User: The binder covers a patch of loops, strands and nearby helix on a DUF222 domain-containing protein from Nocardia mangyaensis. It is a nanobody, numbered sequentially along its chain.

Target: MLRSAPEQHAATVAGQLRLGSGFATAERPDIIERLSSLDNALAAFLSDAVELELSMKDRDRPGQATTLQCWLTGWPRLVSTSSHQALTASLVEVRDDLRRQLDDVKSRNAPQRNRQTL

Starting nanobody: QVQLQESGGGLVQAGDSLRLSCTTSGSTSSILVVGWFRQAPGEEREFGASISREGLINYADSVKGRFTISRDNAKNTVYLQMNSLKAEDTAVYYCAAIGKGASRRSQKYDYWGQGTQVTVSS

Structure prediction before any mutation:
Amino acid sequence: MLRSAPEQHAATVAGQLRLGSGFATAERPDIIERLSSLDNALAAFLSDAVELELSMKDRDRPGQATTLQCWLTGWPRLVSTSSHQALTASLVEVRDDLRRQLDDVKSRNAPQRNRQTL
Amino acid sequence: QVQLQESGGGLVQAGDSLRLSCTTSGSTSSILVVGWFRQAPGEEREFGASISREGLINYADSVKGRFTISRDNAKNTVYLQMNSLKAEDTAVYYCAAIGKGASRRSQKYDYWGQGTQVTVSS
Repeated sequence: MLRSAPEQHAATVAGQLRLGSGFATAERPDIIERLSSLDNALAAFLSDAVELELSMKDRDRPGQATTLQCWLTGWPRLVSTSSHQALTASLVEVRDDLRRQLDDVKSRNAPQRNRQTL
Repeated sequence: QVQLQESGGGLVQAGDSLRLSCTTSGSTSSILVVGWFRQAPGEEREFGASISREGLINYADSVKGRFTISRDNAKNTVYLQMNSLKAEDTAVYYCAAIGKGASRRSQKYDYWGQGTQVTVSS
């Protein structure tokens, strides 16, 4: 039986991001732009296997906390948080932290040239 | 629907190696993750290793360094290479999969094989 190969699309912030509490739907385009450098780190993953969620508690109040969560299907959840009071700075902080975690996940699966005779 | 069939189990001596195979069939393009689990008599089923469609690999600490998961996409087969086997590795080994219909958040495997017995004598 012949089957068409399903389309497989790389994950992107725009495709994977859900806004949680603390954010309005109208803010989505600006948030995607601020997080867009994550697209480079997400490119190795399938869109069907990645979900991102951004939320913020106590926005514009003491105790404000920004959380960016990333689910990779079958893998433990990745979590980045920021207590930065400025929204832009908090987004940059969680973005960069998640990028580092995604890079770390990918490097654990890369061949180790320094440790092998080839 | 996805079907999984394990093979390659058997009786071996401690210190031996054994390679298990998991052949997938049906809607195999919908598979996102294939994993190996094991269940010793009287024990709960335990995670061993997994490989995603993108090639992301995860090992349980108990098998890290001794077991290697790999994939041959042309054969729709995922392998578990088991080296330096110990009596404690004696179990039924199950292949399992997560498909595209699962939540992206899911770590629950929806499809399971029938299992293959591995027995390691000391």

What does that surface offer?

Reply: It has an acidic stretch at Asp48, Glu51 and Glu53, nonpolar side chains at Phe45, Leu46 and Trp75, and accessible loop backbone. All structures and outcomes here are computed, not measured.

User: The first variant makes the nanobody swaps S29Y and Q107R. Ser29 in CDR1 touches target Pro6, while Gln107 in CDR3 rests on target Gly74 and hydrogen-bonds to Trp75's backbone. What happens?

Reply: Predicted binding is improved, making this the running best. Tyr29 meets target Ala5, and Arg107 gives up the hydrogen bond but lies along Gly74, Trp75 and Pro76. That wider coverage may help, though neither swap is isolated.

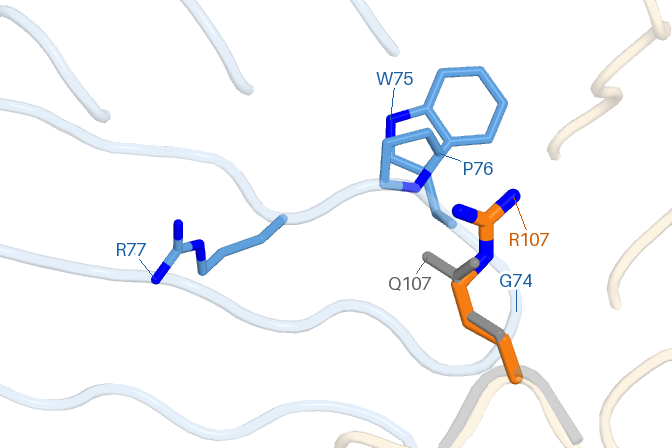
Q107R beside target Gly74, Trp75 and Pro76, with the old side chain gray, the new one orange and the target blue. Only one of the repeated predictions is pictured each time, with dashes for its possible hydrogen bonds; the discussion ignores those that don't recur across predictions.

User: What about L56P and I57K in CDR2? Leu56 nestles against target Trp75, Val105 and Asn109, and Ile57's backbone hydrogen-bonds to Asn109.

Reply: The pair is predicted to destabilize the complex greatly. No reliable pose emerges. Proline may shrink the nonpolar contact and distort the neighboring backbone.

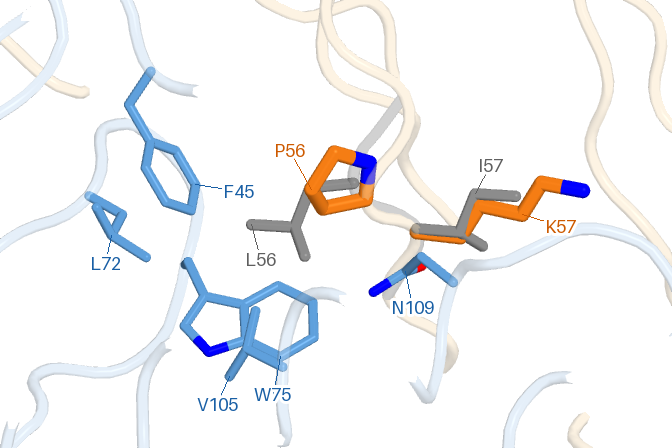
L56P and I57K, overlaid on the earlier pose, near target Trp75, Val105 and Asn109.

User: And Y29F with S106V? Tyr29 touches target Ala5, and Ser106 in CDR3 makes a backbone-to-backbone hydrogen bond with target Gly74.

Reply: Predicted binding is sharply reduced. The nanobody's placement becomes uncertain, perhaps because branched valine crowds a close backbone approach.

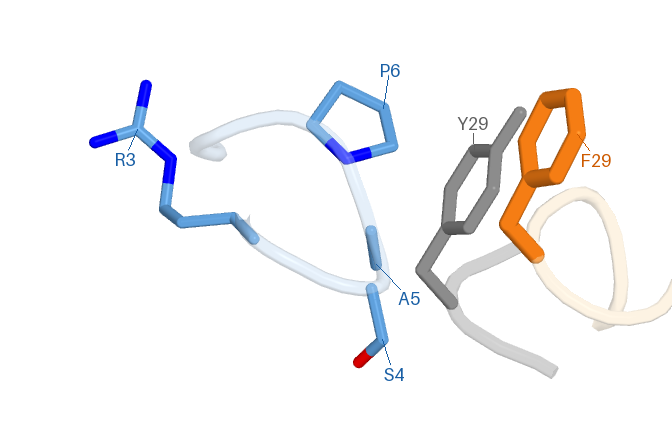
Y29F near target Ala5 and Pro6.

User: How do E54I and L56I fare? Glu54 in CDR2 contacts target Phe45 and Leu46, hydrogen-bonding to the latter's backbone, and Leu56 sits against target Trp75.

Reply: They are expected to hurt badly. There is no dependable pose to inspect. Both replacements are nonpolar, so their shape may be the problem.

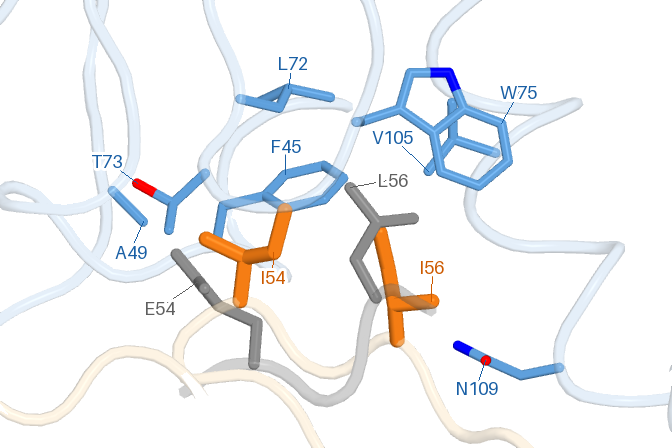
E54I and L56I near target Phe45, Trp75 and Val105.

User: Suppose Y29F comes with I57R, replacing the Tyr29 beside target Ala5 and the Ile57 bonded to target Asn109?

Reply: Predicted binding is essentially unchanged, and the running best stays. Phe29 finds no lasting contact, while Arg57 keeps the hydrogen bond, which needs only backbone. Since Y29F is tolerated here, S106V is the likelier cause of that earlier loss.

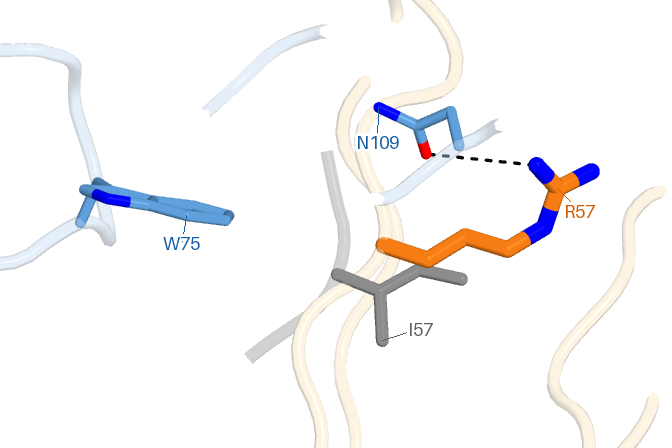
I57R near target Trp75 and Asn109.

User: What of R53K and E54V? Both old CDR2 residues touch target Leu46, and Glu54 also has its Phe45 contact and hydrogen bond.

Reply: Together they are predicted to boost binding, and both join S29Y and Q107R in the running best. Lys53 and Val54 each rest on Leu46, though Glu54's other contacts are gone. A compact, uncharged residue may suit this nonpolar spot near an acidic stretch, but the credit could belong to either swap.

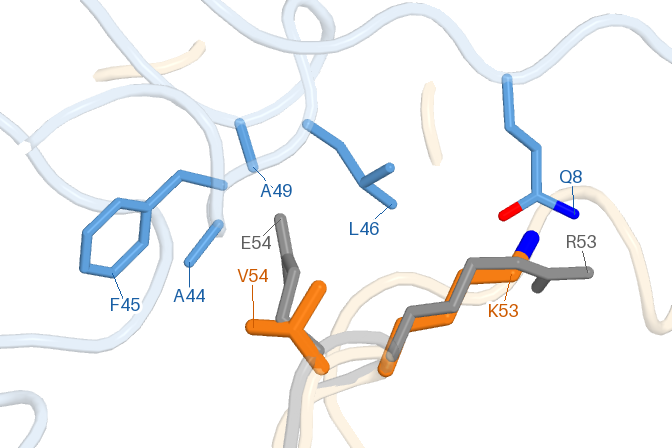
R53K and E54V near target Phe45 and Leu46.

User: Then R105K and R107D? Nanobody Arg105 lies on target Trp71 and forms salt bridges with Glu51 and Glu53, while Arg107 covers target Gly74 to Pro76.

Reply: These are expected to reduce affinity steeply. The prediction settles on no clear arrangement. Lysine may not bridge two glutamates as arginine does, and aspartate is short and oppositely charged.

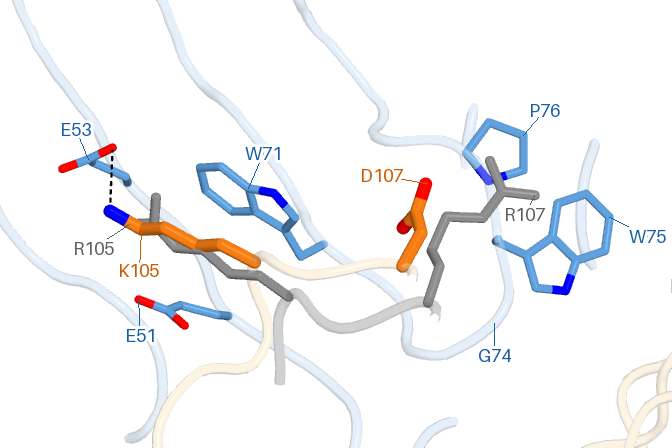
R105K and R107D near target Glu51, Glu53 and Trp75.

User: How about G55T and L56F? Gly55 only grazes target Asn109, next to where Leu56 meets target Trp75 and Val105.

Reply: Predicted binding is greatly reduced. The docking is unresolved. Threonine could strain a turn that favors glycine, or phenylalanine could overfill leucine's space.

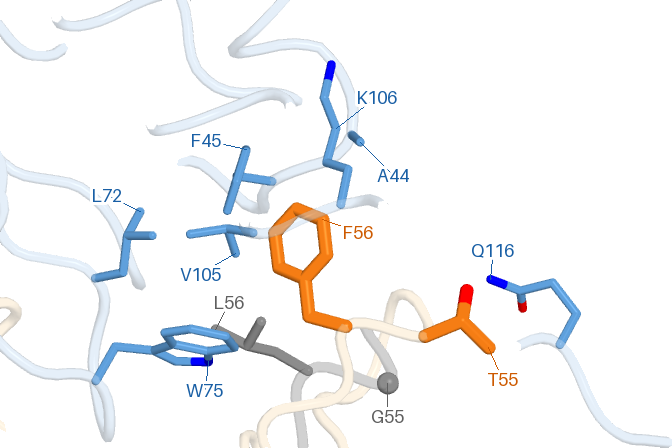
G55T and L56F near target Trp75 and Val105.

User: What if R105K accompanies S106T, changing the residues that hold the target's two glutamates and Gly74's backbone?

Reply: That is predicted to diminish binding severely. Although both swaps are conservative, no trustworthy pose remains, suggesting that this part of CDR3 needs exact geometry.

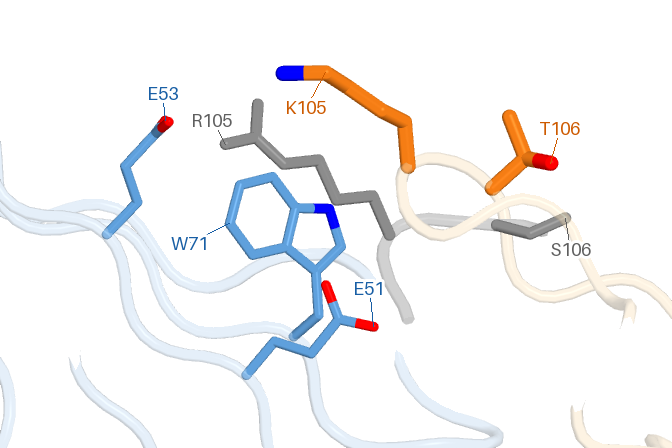
R105K and S106T near target Glu51, Glu53 and Trp71.

User: And V54F with R107Q, which restores the starting glutamine? Val54 touches target Leu46, and Arg107 extends to target Pro76.

Reply: They are expected to hurt considerably. Phe54 reaches Phe45, Leu46 and Ala49, but Gln107 misses Pro76, and nanobody Leu32 loses target Asp48. The larger ring may gain its contacts by displacing the nanobody.

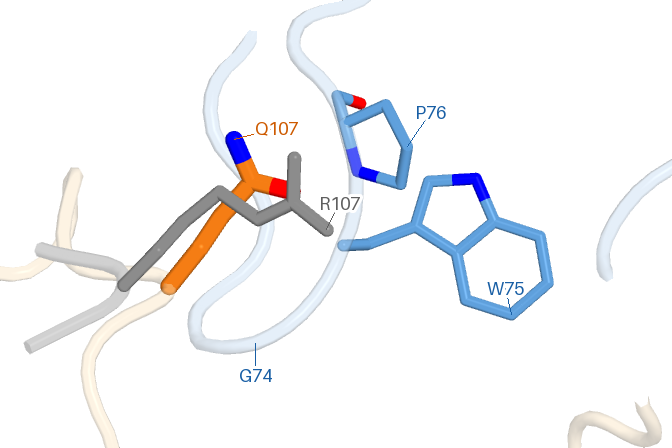
R107Q beside target Gly74, Trp75 and Pro76.

User: What about L32F and V54L? Leu32 in CDR1 lies against target Asp48 and Ala49, and Val54 against Leu46.

Reply: The combination is predicted to destabilize the complex markedly. It yields no convincing pose. Both swaps add bulk against one target loop, which may lack the room.

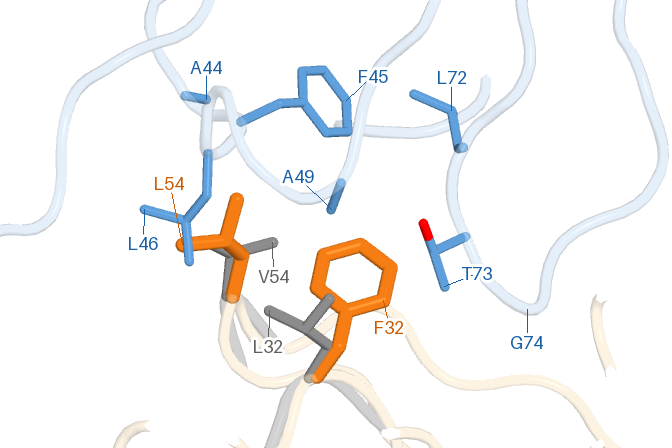
L32F and V54L, overlaid on the earlier pose, near target Leu46 and Ala49.

User: How do G55S and L56S compare? Gly55 brushes target Asn109, and Leu56 contacts target Trp75, Val105 and Asn109.

Reply: Predicted binding is heavily reduced. Where the nanobody sits is unclear. A small, polar Ser56 would probably leave that largely nonpolar site unfilled, and losing glycine may also matter.

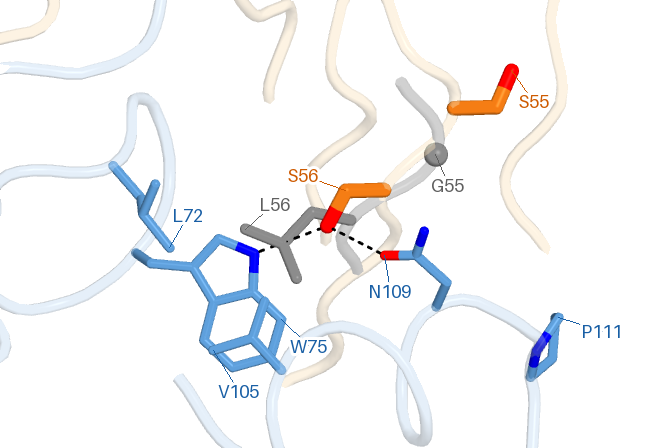
G55S and L56S near target Trp75, Val105 and Asn109.

User: And L56F with R107Y, where both old residues touch target Trp75?

Reply: A large loss of affinity is expected. No pose is well supported. Rings may fit poorly around the tryptophan, and tyrosine also removes a positive charge.

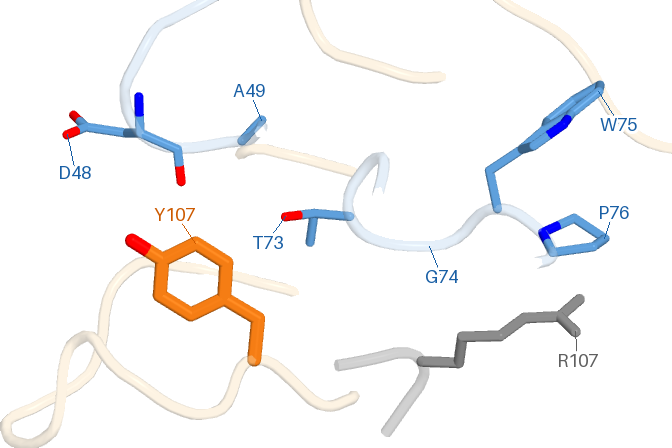
R107Y, overlaid on the earlier pose, near target Gly74, Trp75 and Pro76.

User: What do Y29H and L56Y do? In the running best, Tyr29 now touches target Pro6, and Leu56 still sits between target Trp75 and Val105.

Reply: They are predicted to diminish binding drastically. The complex has no credible geometry. Position 29 has tolerated change before, so the bulky Tyr56 is the stronger suspect.

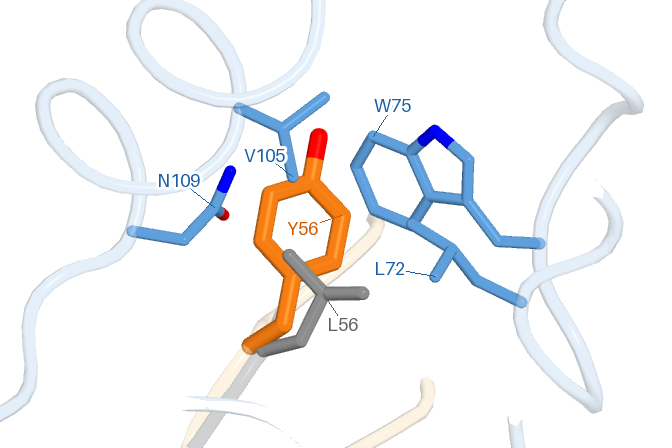
L56Y, overlaid on the earlier pose, near target Trp75, Val105 and Asn109.

User: How about I57F and R107E? Ile57 bonds to target Asn109 through its backbone, and Arg107 runs along target Gly74 to Pro76.

Reply: Predicted binding is strongly reduced. Phe57 keeps its bond and leans on Asn109, whereas Glu107 only skims Trp75, Pro76 and Arg77. Losing arginine's coverage seems the likelier cause.

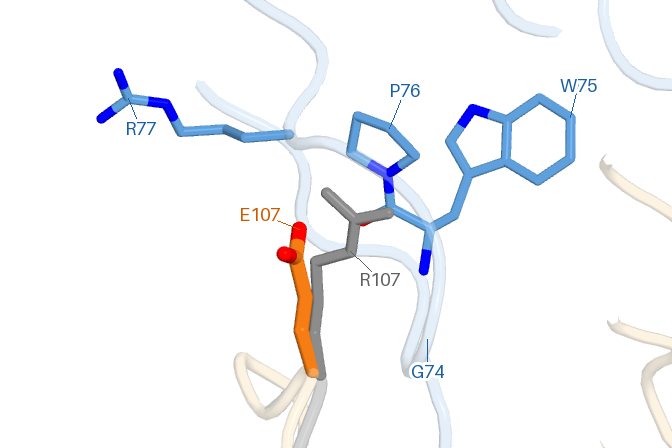
R107E near target Trp75, Pro76 and Arg77.

User: And L56R with R104L? Leu56 adjoins target Trp75. Arg104 in CDR3 lies along target Asp48 to Glu51, forms a salt bridge with Asp48, and hydrogen-bonds to the backbones of Ser47 and Val50, while its own backbone bonds to Thr73.

Reply: These swaps are expected to hurt severely. The binding mode is left undefined. One brings charge to a mostly nonpolar site and the other removes a polar network, so either could be responsible.

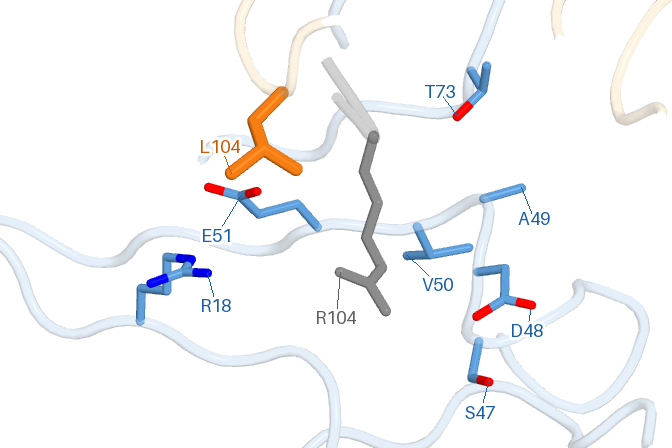
R104L, overlaid on the earlier pose, near target Ser47, Asp48 and Val50.

User: What about S103N and R104I? Ser103 scarcely reaches target Thr73, and Arg104 holds that network around target Asp48.

Reply: The pair is expected to reduce affinity substantially. Asn103 makes no persistent contact. Ile104 touches Ala49, Val50 and Trp71 but loses the salt bridge and hydrogen bonds, and nanobody Ser106 lets go of Gly74. Arg104 probably helps position the whole loop.

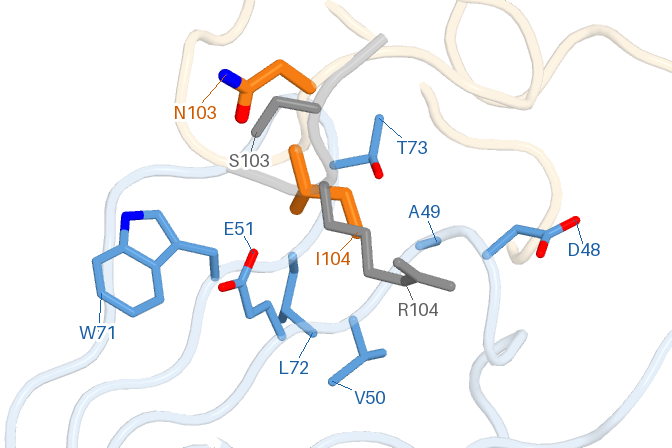
S103N and R104I near target Ala49, Val50 and Trp71.

User: Which design is best overall?

Reply: The one carrying S29Y, R53K, E54V and Q107R. Its predicted binding is greatly improved over the start, with moderate confidence in the interface.

Final nanobody: QVQLQESGGGLVQAGDSLRLSCTTSGSTYSILVVGWFRQAPGEEREFGASISKVGLINYADSVKGRFTISRDNAKNTVYLQMNSLKAEDTAVYYCAAIGKGASRRSRKYDYWGQGTQVTVSS

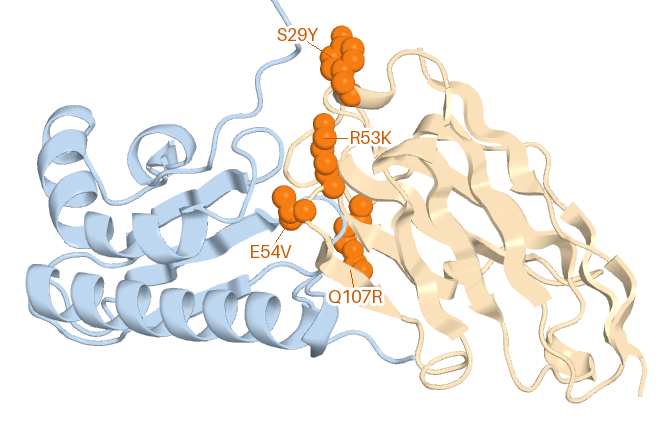
The final complex, with the target pale blue, the nanobody pale orange and the changed side chains as orange spheres.

User: So what does this target want from a binder?

Reply: The predictions favor positive CDR3 side chains facing the acidic stretch: Lys100 and Arg104 at target Asp48, and Arg105 at Glu51 and Glu53. They also favor a small Ser106 against target Gly74 and a long Arg107 across Trp75 and Pro76. In CDR2, they prefer Leu56 between target Trp75 and Val105, with Lys53 and a compact Val54 on Leu46. Binder positions 29 and 57 look more permissive.

They disfavor replacing Leu56, Arg104 or Arg105, branching at 106, acids at 107, and extra bulk at 32, 54 or 55. Because every variant pairs two swaps, these position-by-position preferences remain inferences.